The target, a lysozyme inhibitor from Betaproteobacteria, had this sequence: MKAASDGLCAGILASALMLTPWVATAQTSQTYLFDLLDQPAHRKAWNALFEGEEGVDAWLSGYAESRSGPANAGKLVTLGGVAHQVNTVCKAHACGDNLFVVLFSADGSQAWGLLLKDGKTERYFGHPDEQRKAALKAATRPE

The starting design, a 65-residue minibinder, had this one: PLPFFERYFGDDGPYMREQYRDLLRRAREEARRTRGPDVSDEEIRRYFRRKYGRQFAPYDLEDDQ

Co-folded model of the target and the binder:
Amino acid sequence: MKAASDGLCAGILASALMLTPWVATAQTSQTYLFDLLDQPAHRKAWNALFEGEEGVDAWLSGYAESRSGPANAGKLVTLGGVAHQVNTVCKAHACGDNLFVVLFSADGSQAWGLLLKDGKTERYFGHPDEQRKAALKAATRPE
Amino acid sequence: PLPFFERYFGDDGPYMREQYRDLLRRAREEARRTRGPDVSDEEIRRYFRRKYGRQFAPYDLEDDQ
């Protein structure tokens, strides 16, 4: 009776606390845009970027089907304490002049984009606020 | 090596290096898991082309020399 009482008290408290430290969180550092577009929420948010938009080149608006063009591994960025996923893709044979940056909410339900076209024009998609515009522009820098 | 990247990717080489290396690694590991540890390099390349070939379609990687 006394040994079982002592073991239960100490064992229960220690075991519960010791079992909670392990967090199996996958890193997203090697997640590409084509990986994200296999997820239904990200695919829907991606398609919404181009809905009702005129003059969007096929290499970009058709990327979800073609998966063609160089893509960079994604990064997590924090905006006002909220995690976002940043990925880039560019136009095959024209990457120096045609870069697209996409920013996803952490759950993939919303997306924002920035197209640098022909080395001259900036075009935003998804109506990003000033904070998200700054994040999109920062992701266009080489470093 | 470096001439391979320029032959297939031209000016896109710097933009393709990380993606190509990562997808080849994925293909190797998946082929080994599916076909066993003795899978040949040729079979790994076939798996790579089947799984990821459309991503590289602009670069004519299917014309191996």
């Amino acid at each position: 009776m006394k040994a079982a009482s002592d073991g239960l008290c100490a064992g229960i408290l220690a075991s519960a606390l010791m079992l909670t430290p392990w967090v199996a969180t996958a890193q997203t550092s090697q997640t590409y845009l084509f990986d994200l577009l296999d997820q239904p929420a990200h695919r829907k948010a991606w398609n919404a970027l181009f809905e009702g938009e005129e003059g969007v080149d096929a290499w970009l608006s058709g990327y979800a089907e073609s998966r063609s063009g160089p893509a960079n591994a994604g990064k997590l960025v924090t905006l006002g304490g909220v995690a976002h996923q940043v990925n880039t893709v560019c136009k095959a044979h024209a990457c120096g002049d045609n870069l697209f940056v996409v920013l996803f909410s952490a759950d993939g339900s919303q997306a924002w984009g920035l197209l640098l076209k022909d080395g001259k024009t900036e075009r935003y998609f998804g109506h990003p606020d000033e904070q998200r515009k700054a994040a999109l522009k920062a992701a266009t820098r080489p470093e | 090596p470096l001439p391979f990247f320029e032959r297939y990717f031209g000016d896109d080489g710097p933009y393709m290096r990380e993606q190509y290396r990562d997808l080849l690694r994925r293909a190797r590991e998946e082929a080994r898991r599916t076909r066993g540890p003795d899978v040949s390099d040729e079979e790994i390349r076939r798996y790579f082309r089947r799984k990821y070939g459309r991503q590289f379609a602009p670069y004519d990687l299917e014309d191996d020399q």

The site consisted mostly of target loops, at Q30 to Y32, R67 to A73 and A92 to C95, along with helical F34, D35, E65 and S66 and the strand residue C90. The binder met it with its second and third helices and neighboring loops. All structures and binding outcomes here came from computation, and none was measured. Each candidate was built on, and compared with, the best design so far, called the working design.

The first candidate was Q19->S, in the binder's second helix. Q19 packed against the target's Y32 and F34 and hydrogen-bonded to the backbone of A71. Predicted binding was much weaker, and no reliable pose emerged. Serine was probably too short to reach either the rings or that backbone.

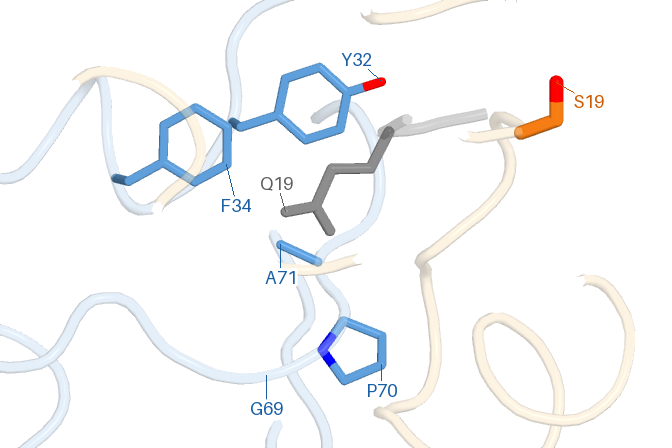
Q19->S overlaid on the earlier pose near Y32, F34 and A71, with the old side chain gray, the new one orange and target residues blue. These views use one predicted model apiece and draw its polar contacts as dashes; the text goes by what most predictions agree on, which may be fewer bonds.

Next, Q19->K was paired with Y59->R, which replaced a loop tyrosine resting on the target's A92 and H93. The pair gave much weaker predicted binding and no dependable pose. Both swaps put positive charge at packing positions, and either could have been responsible.

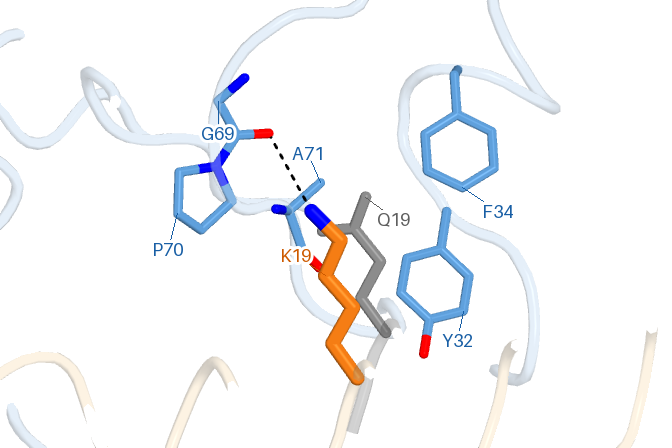
Q19->K near the target's Y32, F34 and A71.

Another candidate combined Q19->F with P58->G. The loop proline packed on the target's S68 and A92, and its backbone hydrogen-bonded to H93. Binding was predicted to be weaker. F19 packed on the target's Y32, F34, P70 and A71 but gave up the hydrogen bond, while G58 kept only its backbone bond. The missing bond or a more flexible loop may have outweighed the new packing.

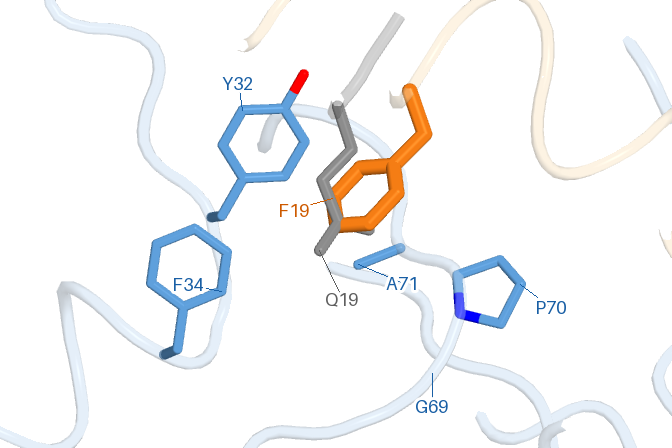
Q19->F among the target's Y32, F34, P70 and A71.

Y15->F, E18->Y, Q19->L and D22->S then changed the second helix together. Y15 lay against the target's P70, C90 and C95, E18 grazed Y32, N72 and A73, and D22 packed on and hydrogen-bonded to Y32. Predicted binding came out much weaker, with no trustworthy pose. Removing the polar groups of Q19 and D22 was one possible cause.

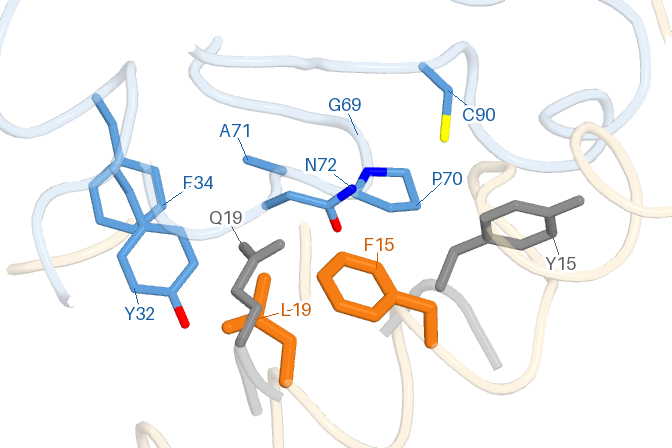
Y15->F and Q19->L overlaid on the earlier pose near the target's Y32, F34, P70 and C90.

Y8->T altered a first-helix residue with no steady target contact. Predicted binding was stronger, and this became the working design. T8 also stayed off the target, but hydrogen bonds appeared from the binder's E18, R54 and Q55 to the target's Y32, S66 and G69, respectively. R54 lost its bond to the target's S68, and Y59 its packing on A92. The effect was presumably indirect, perhaps through how the helices settled.

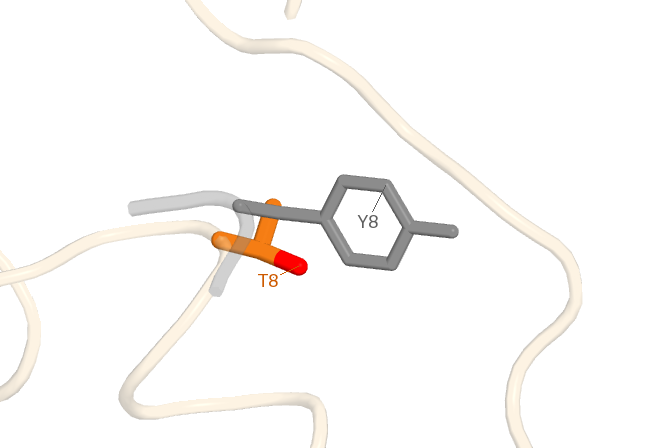
Y8->T, with no target residue close enough to draw.

D12->R came with R25->K. The binder's D12, in a loop, hydrogen-bonded to the backbone of the target's H93, while R25 only brushed Q30. The prediction was for much weaker binding, without a settled pose. Arginine seemed the likelier culprit, since it cannot accept a hydrogen bond from a backbone NH as aspartate can.

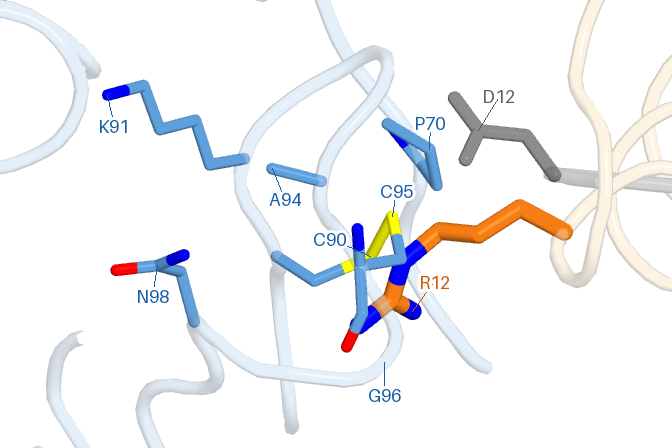
D12->R overlaid on the earlier pose near the target's P70, A94 and C95.

Y15->N and Q19->M replaced the tyrosine on the target's P70, C90 and C95 and the glutamine on Y32, F34 and A71. Together they made predicted binding stronger, and both were carried forward. N15 kept the tyrosine's partners despite its smaller size. M19 traded the hydrogen bond for packing across the target's Y32, F34, P70 and A71. Flexible, nonpolar methionine plausibly fitted this surface well, though neither swap was tested alone.

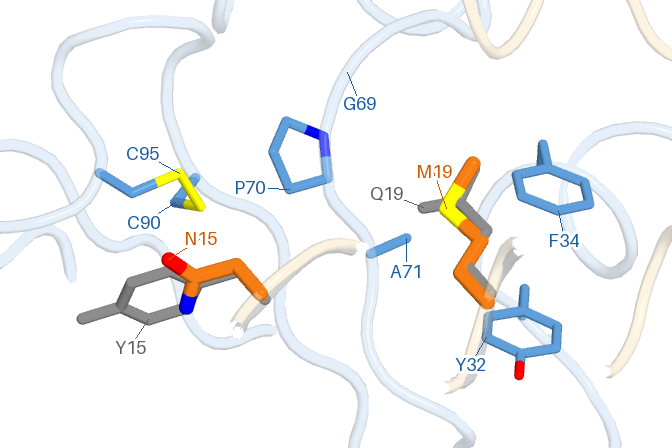
Q19->M and Y15->N beside the target's Y32, F34, P70, C90 and C95.

M16->A shortened a second-helix side chain that packed on the target's P70. Predicted binding was about the same, so M16 stayed. Alanine still touched that proline, the binder's D12 gained contacts with the target's H93 and C95, and P58 came off S68. Most of this methionine appeared dispensable.

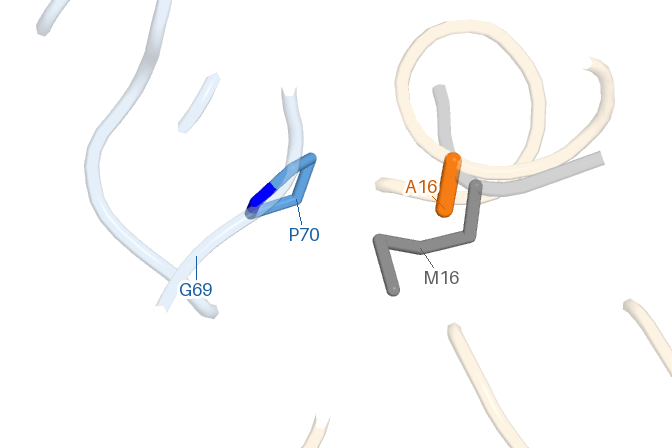
M16->A beside the target's G69 and P70.

The following candidate carried D12->N, N15->D, M19->Y and Q55->E. The first three old residues all touched the target's P70, while Q55, in the third helix, packed on F34 and made a backbone-to-backbone bond with G69. Much weaker binding was predicted, and the pose was uncertain. New acids against nonpolar surfaces, or a bulky ring at 19, could have explained it.

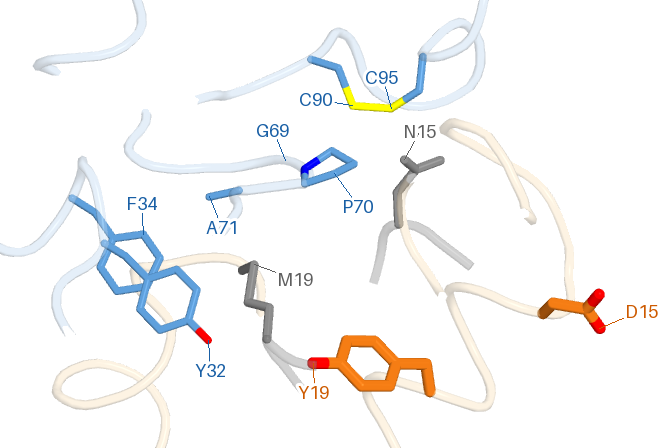
M19->Y and N15->D overlaid on the earlier pose near the target's Y32, F34, P70 and C95.

A57->F enlarged a loop residue that only skimmed the target's S68. This made predicted binding much weaker. F57 still made little contact, and the neighboring P58 lost its packing on S68. The ring may have disturbed the loop, but so small a contact change did not explain so large a drop.

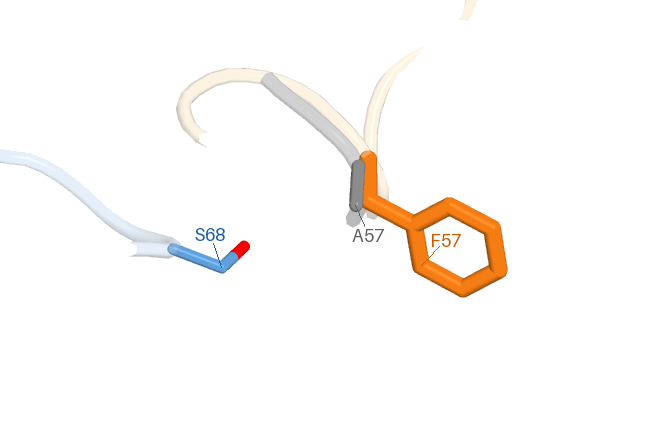
A57->F beside the target's S68.

R54->K was tried with D64->E. R54, in the third helix, packed on the target's R67, while D64 had no lasting contact. Predicted binding hardly moved, and neither swap was kept. K54 hydrogen-bonded to the backbone of the target's E65, E64 stayed free, and Y59 lost contact with the target's A92. The gain and losses may have balanced.

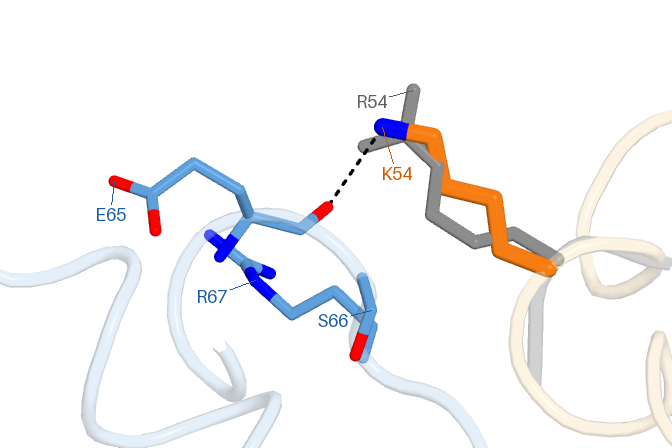
R54->K near the target's E65, S66 and R67.

R54->K was then made alone, again replacing the arginine against the target's R67. Predicted binding was essentially unchanged, and R54 remained. Lysine both packed on R67 and bonded to the target's E65 backbone, suggesting that either long, basic side chain could serve.

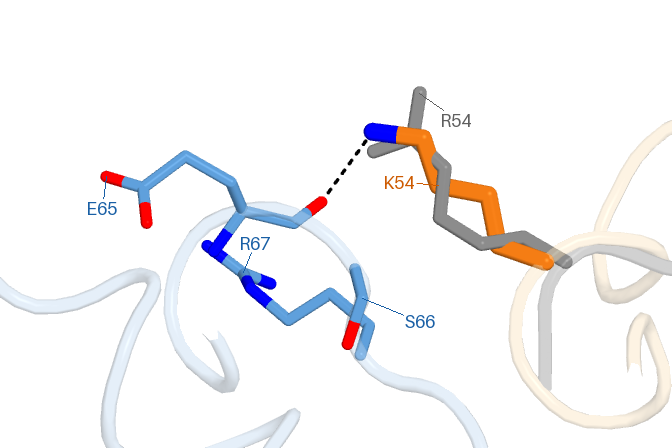
R54->K beside the target's E65, S66 and R67.

D12->E, E18->Y, R54->P and P58->Y came next. D12 touched the target's P70 and H93, E18 grazed Y32 and A73, R54 lay on R67, and P58 met S68, A92 and H93. Predicted binding proved much weaker. E12 bonded along the target's backbone from H93 to C95, and Y58 kept the proline's contacts. However, P54 left R67, N15 lost the target's C95, and M19 lost F34 and P70. Proline may have distorted the third helix, and the extra bonds evidently did not compensate.

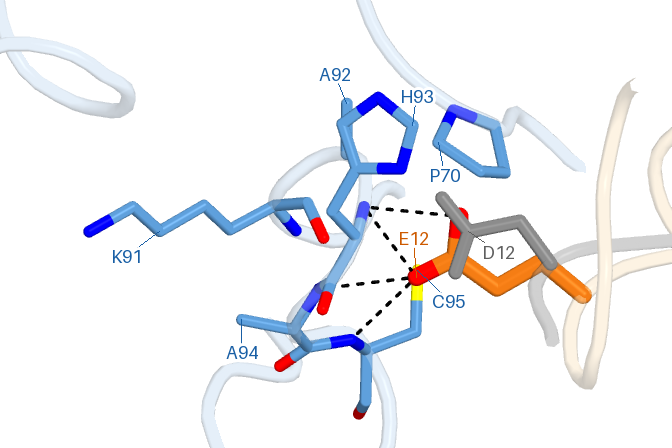
D12->E near the target's P70, H93, A94 and C95.

D22->W and A57->N replaced the aspartate bonded to the target's Y32 and the alanine next to S68. The result was much weaker predicted binding, with no convincing pose. Tryptophan could not have reproduced the carboxylate's bond, and a larger residue at 57 may also have hurt.

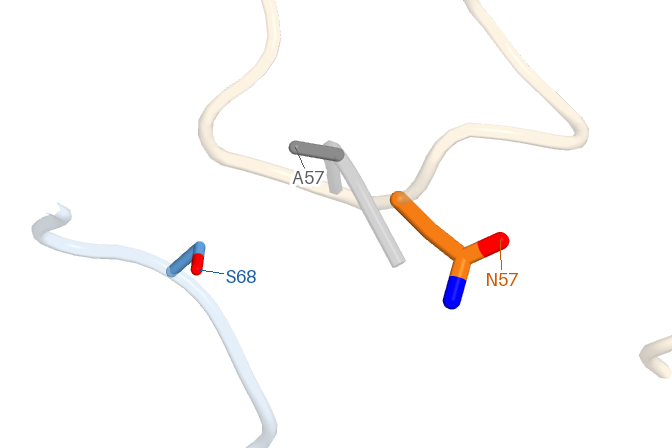
A57->N overlaid on the earlier pose beside the target's S68.

Another set comprised M16->L, E18->A, R54->W and P58->Y. M16 rested on the target's P70, E18 lay near Y32 and A73, R54 met R67, and P58 packed on S68 and A92. Binding was predicted to be much weaker. L16 and W54 kept their partners, but Y58 lost the target's A92 and N15 lost C95. Both candidates with P58->Y broke that N15 contact, hinting that tyrosine shifted the binder, though other swaps clouded the comparison.

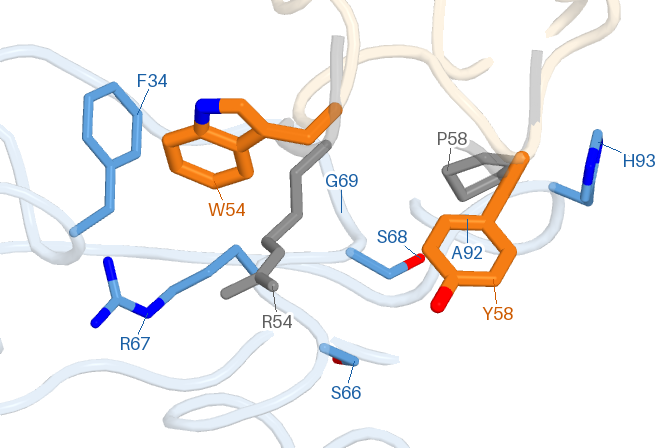
P58->Y and R54->W near the target's R67, S68, A92 and H93.

R35->F in the binder's second helix was combined with E42->A, R45->W and G53->R in its third. None of the old residues touched the target consistently. Predicted binding was stronger, and all four swaps entered the working design. The new residues stayed off the target too, while R54 sat close to the like charge of the target's R67 and Y59 left A92. These contacts did not explain the gain, which may have come from a steadier fold.

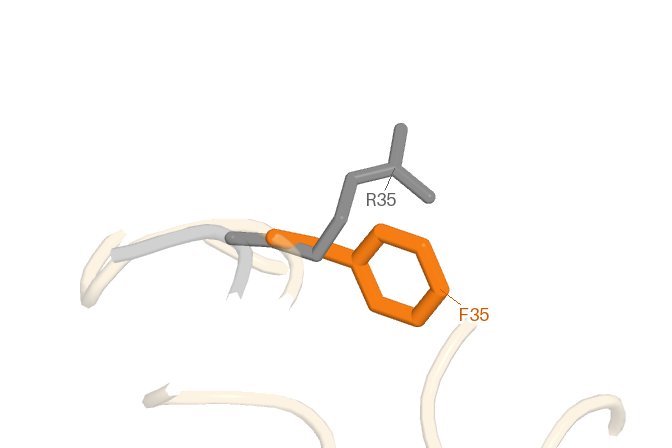
The binder's R35->F, with no target residue near enough to show.

R54->G was joined by Q55->L. R54 now bonded to the target's E65 backbone and packed on R67, while Q55 touched F34 and bonded to G69. Predicted binding became weaker. G54 made only a backbone bond to the target's S68, and L55 packed on F34 and R67 but lost the G69 bond. Relieving the charge repulsion apparently did not repay the lost contacts, and glycine may have loosened the helix.

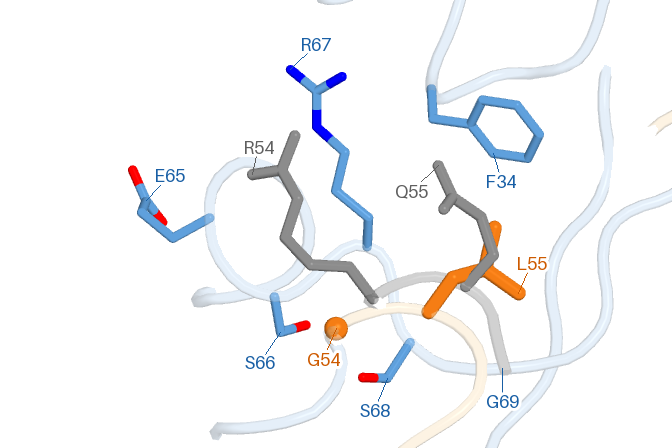
Q55->L and R54->G near the target's F34, E65, R67 and G69.

E18->S, M19->G, R54->E and A57->S changed two marginal residues, the methionine spanning the target's Y32, F34, P70 and A71, and the arginine at E65 and R67. The prediction showed much weaker binding and no reliable pose. Emptying position 19 was a likely cause, and it obscured whether an acid at 54 could pair with the target's R67.

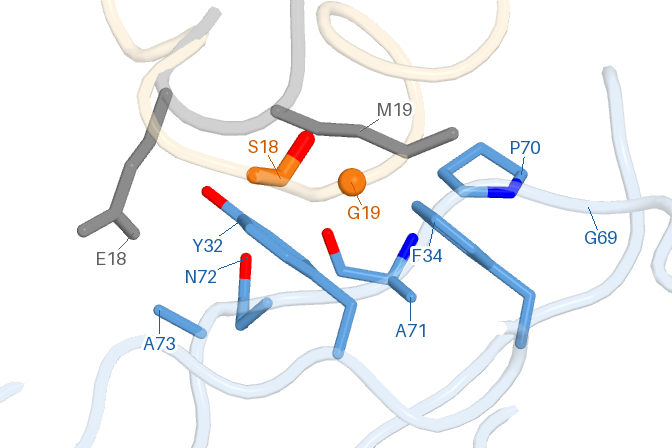
M19->G and E18->S near the target's Y32, F34, P70 and A71.

D12->G, M19->E, R25->E and P58->E were also tried together. D12 and P58 bonded to the target's H93, M19 covered its aromatic patch, and R25 now hydrogen-bonded to Q30. Predicted binding was much weaker, with no dependable pose. Burying an acid at 19 was probably costly, although every swap disturbed a contact.

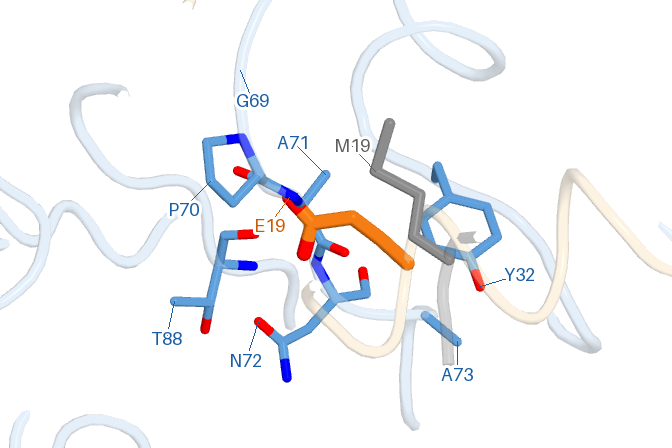
M19->E overlaid on the earlier pose near the target's Y32, P70 and A71.

The best design overall carried Y8->T, Y15->N, Q19->M, R35->F, E42->A, R45->W and G53->R. Its predicted binding was much stronger than the starting design's, and its interface was modelled with confidence.

Its sequence was: PLPFFERTFGDDGPNMREMYRDLLRRAREEARRTFGPDVSDAEIWRYFRRKYRRQFAPYDLEDDQ

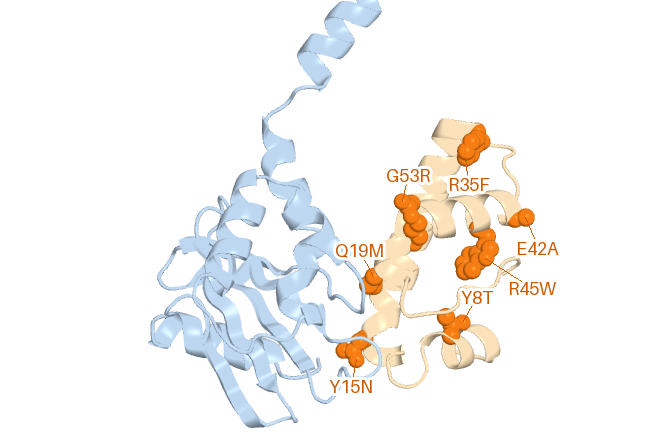
The final complex, with the target pale blue, the binder pale orange and side chains that differ from the start as orange spheres.

The predictions favored a long, flexible, uncharged side chain at binder position 19, covering the target's Y32, F34, P70 and A71. Methionine, introduced with asparagine at 15 against P70, C90 and C95, did best, while position 16 needed no more than alanine. Around this center, the favored design kept D12 on the target's H93 backbone, D22 on Y32, L23 on F34, R25 and R26 on Q30, and a salt bridge from R26 to D35. L23 and R26 were never varied.

Further along the binder, the predictions favored arginine or lysine at 54, a small residue at 57, and retaining Q55 on the target's F34 and G69 and P58 and Y59 at H93. The clearest things to avoid were serine at 19 and phenylalanine at 57. Charge at 19 and replacements of D12, D22 or P58 also fared poorly, though always alongside other swaps. Extra contacts did not guarantee stronger predicted binding, and swaps away from the interface sometimes delivered it.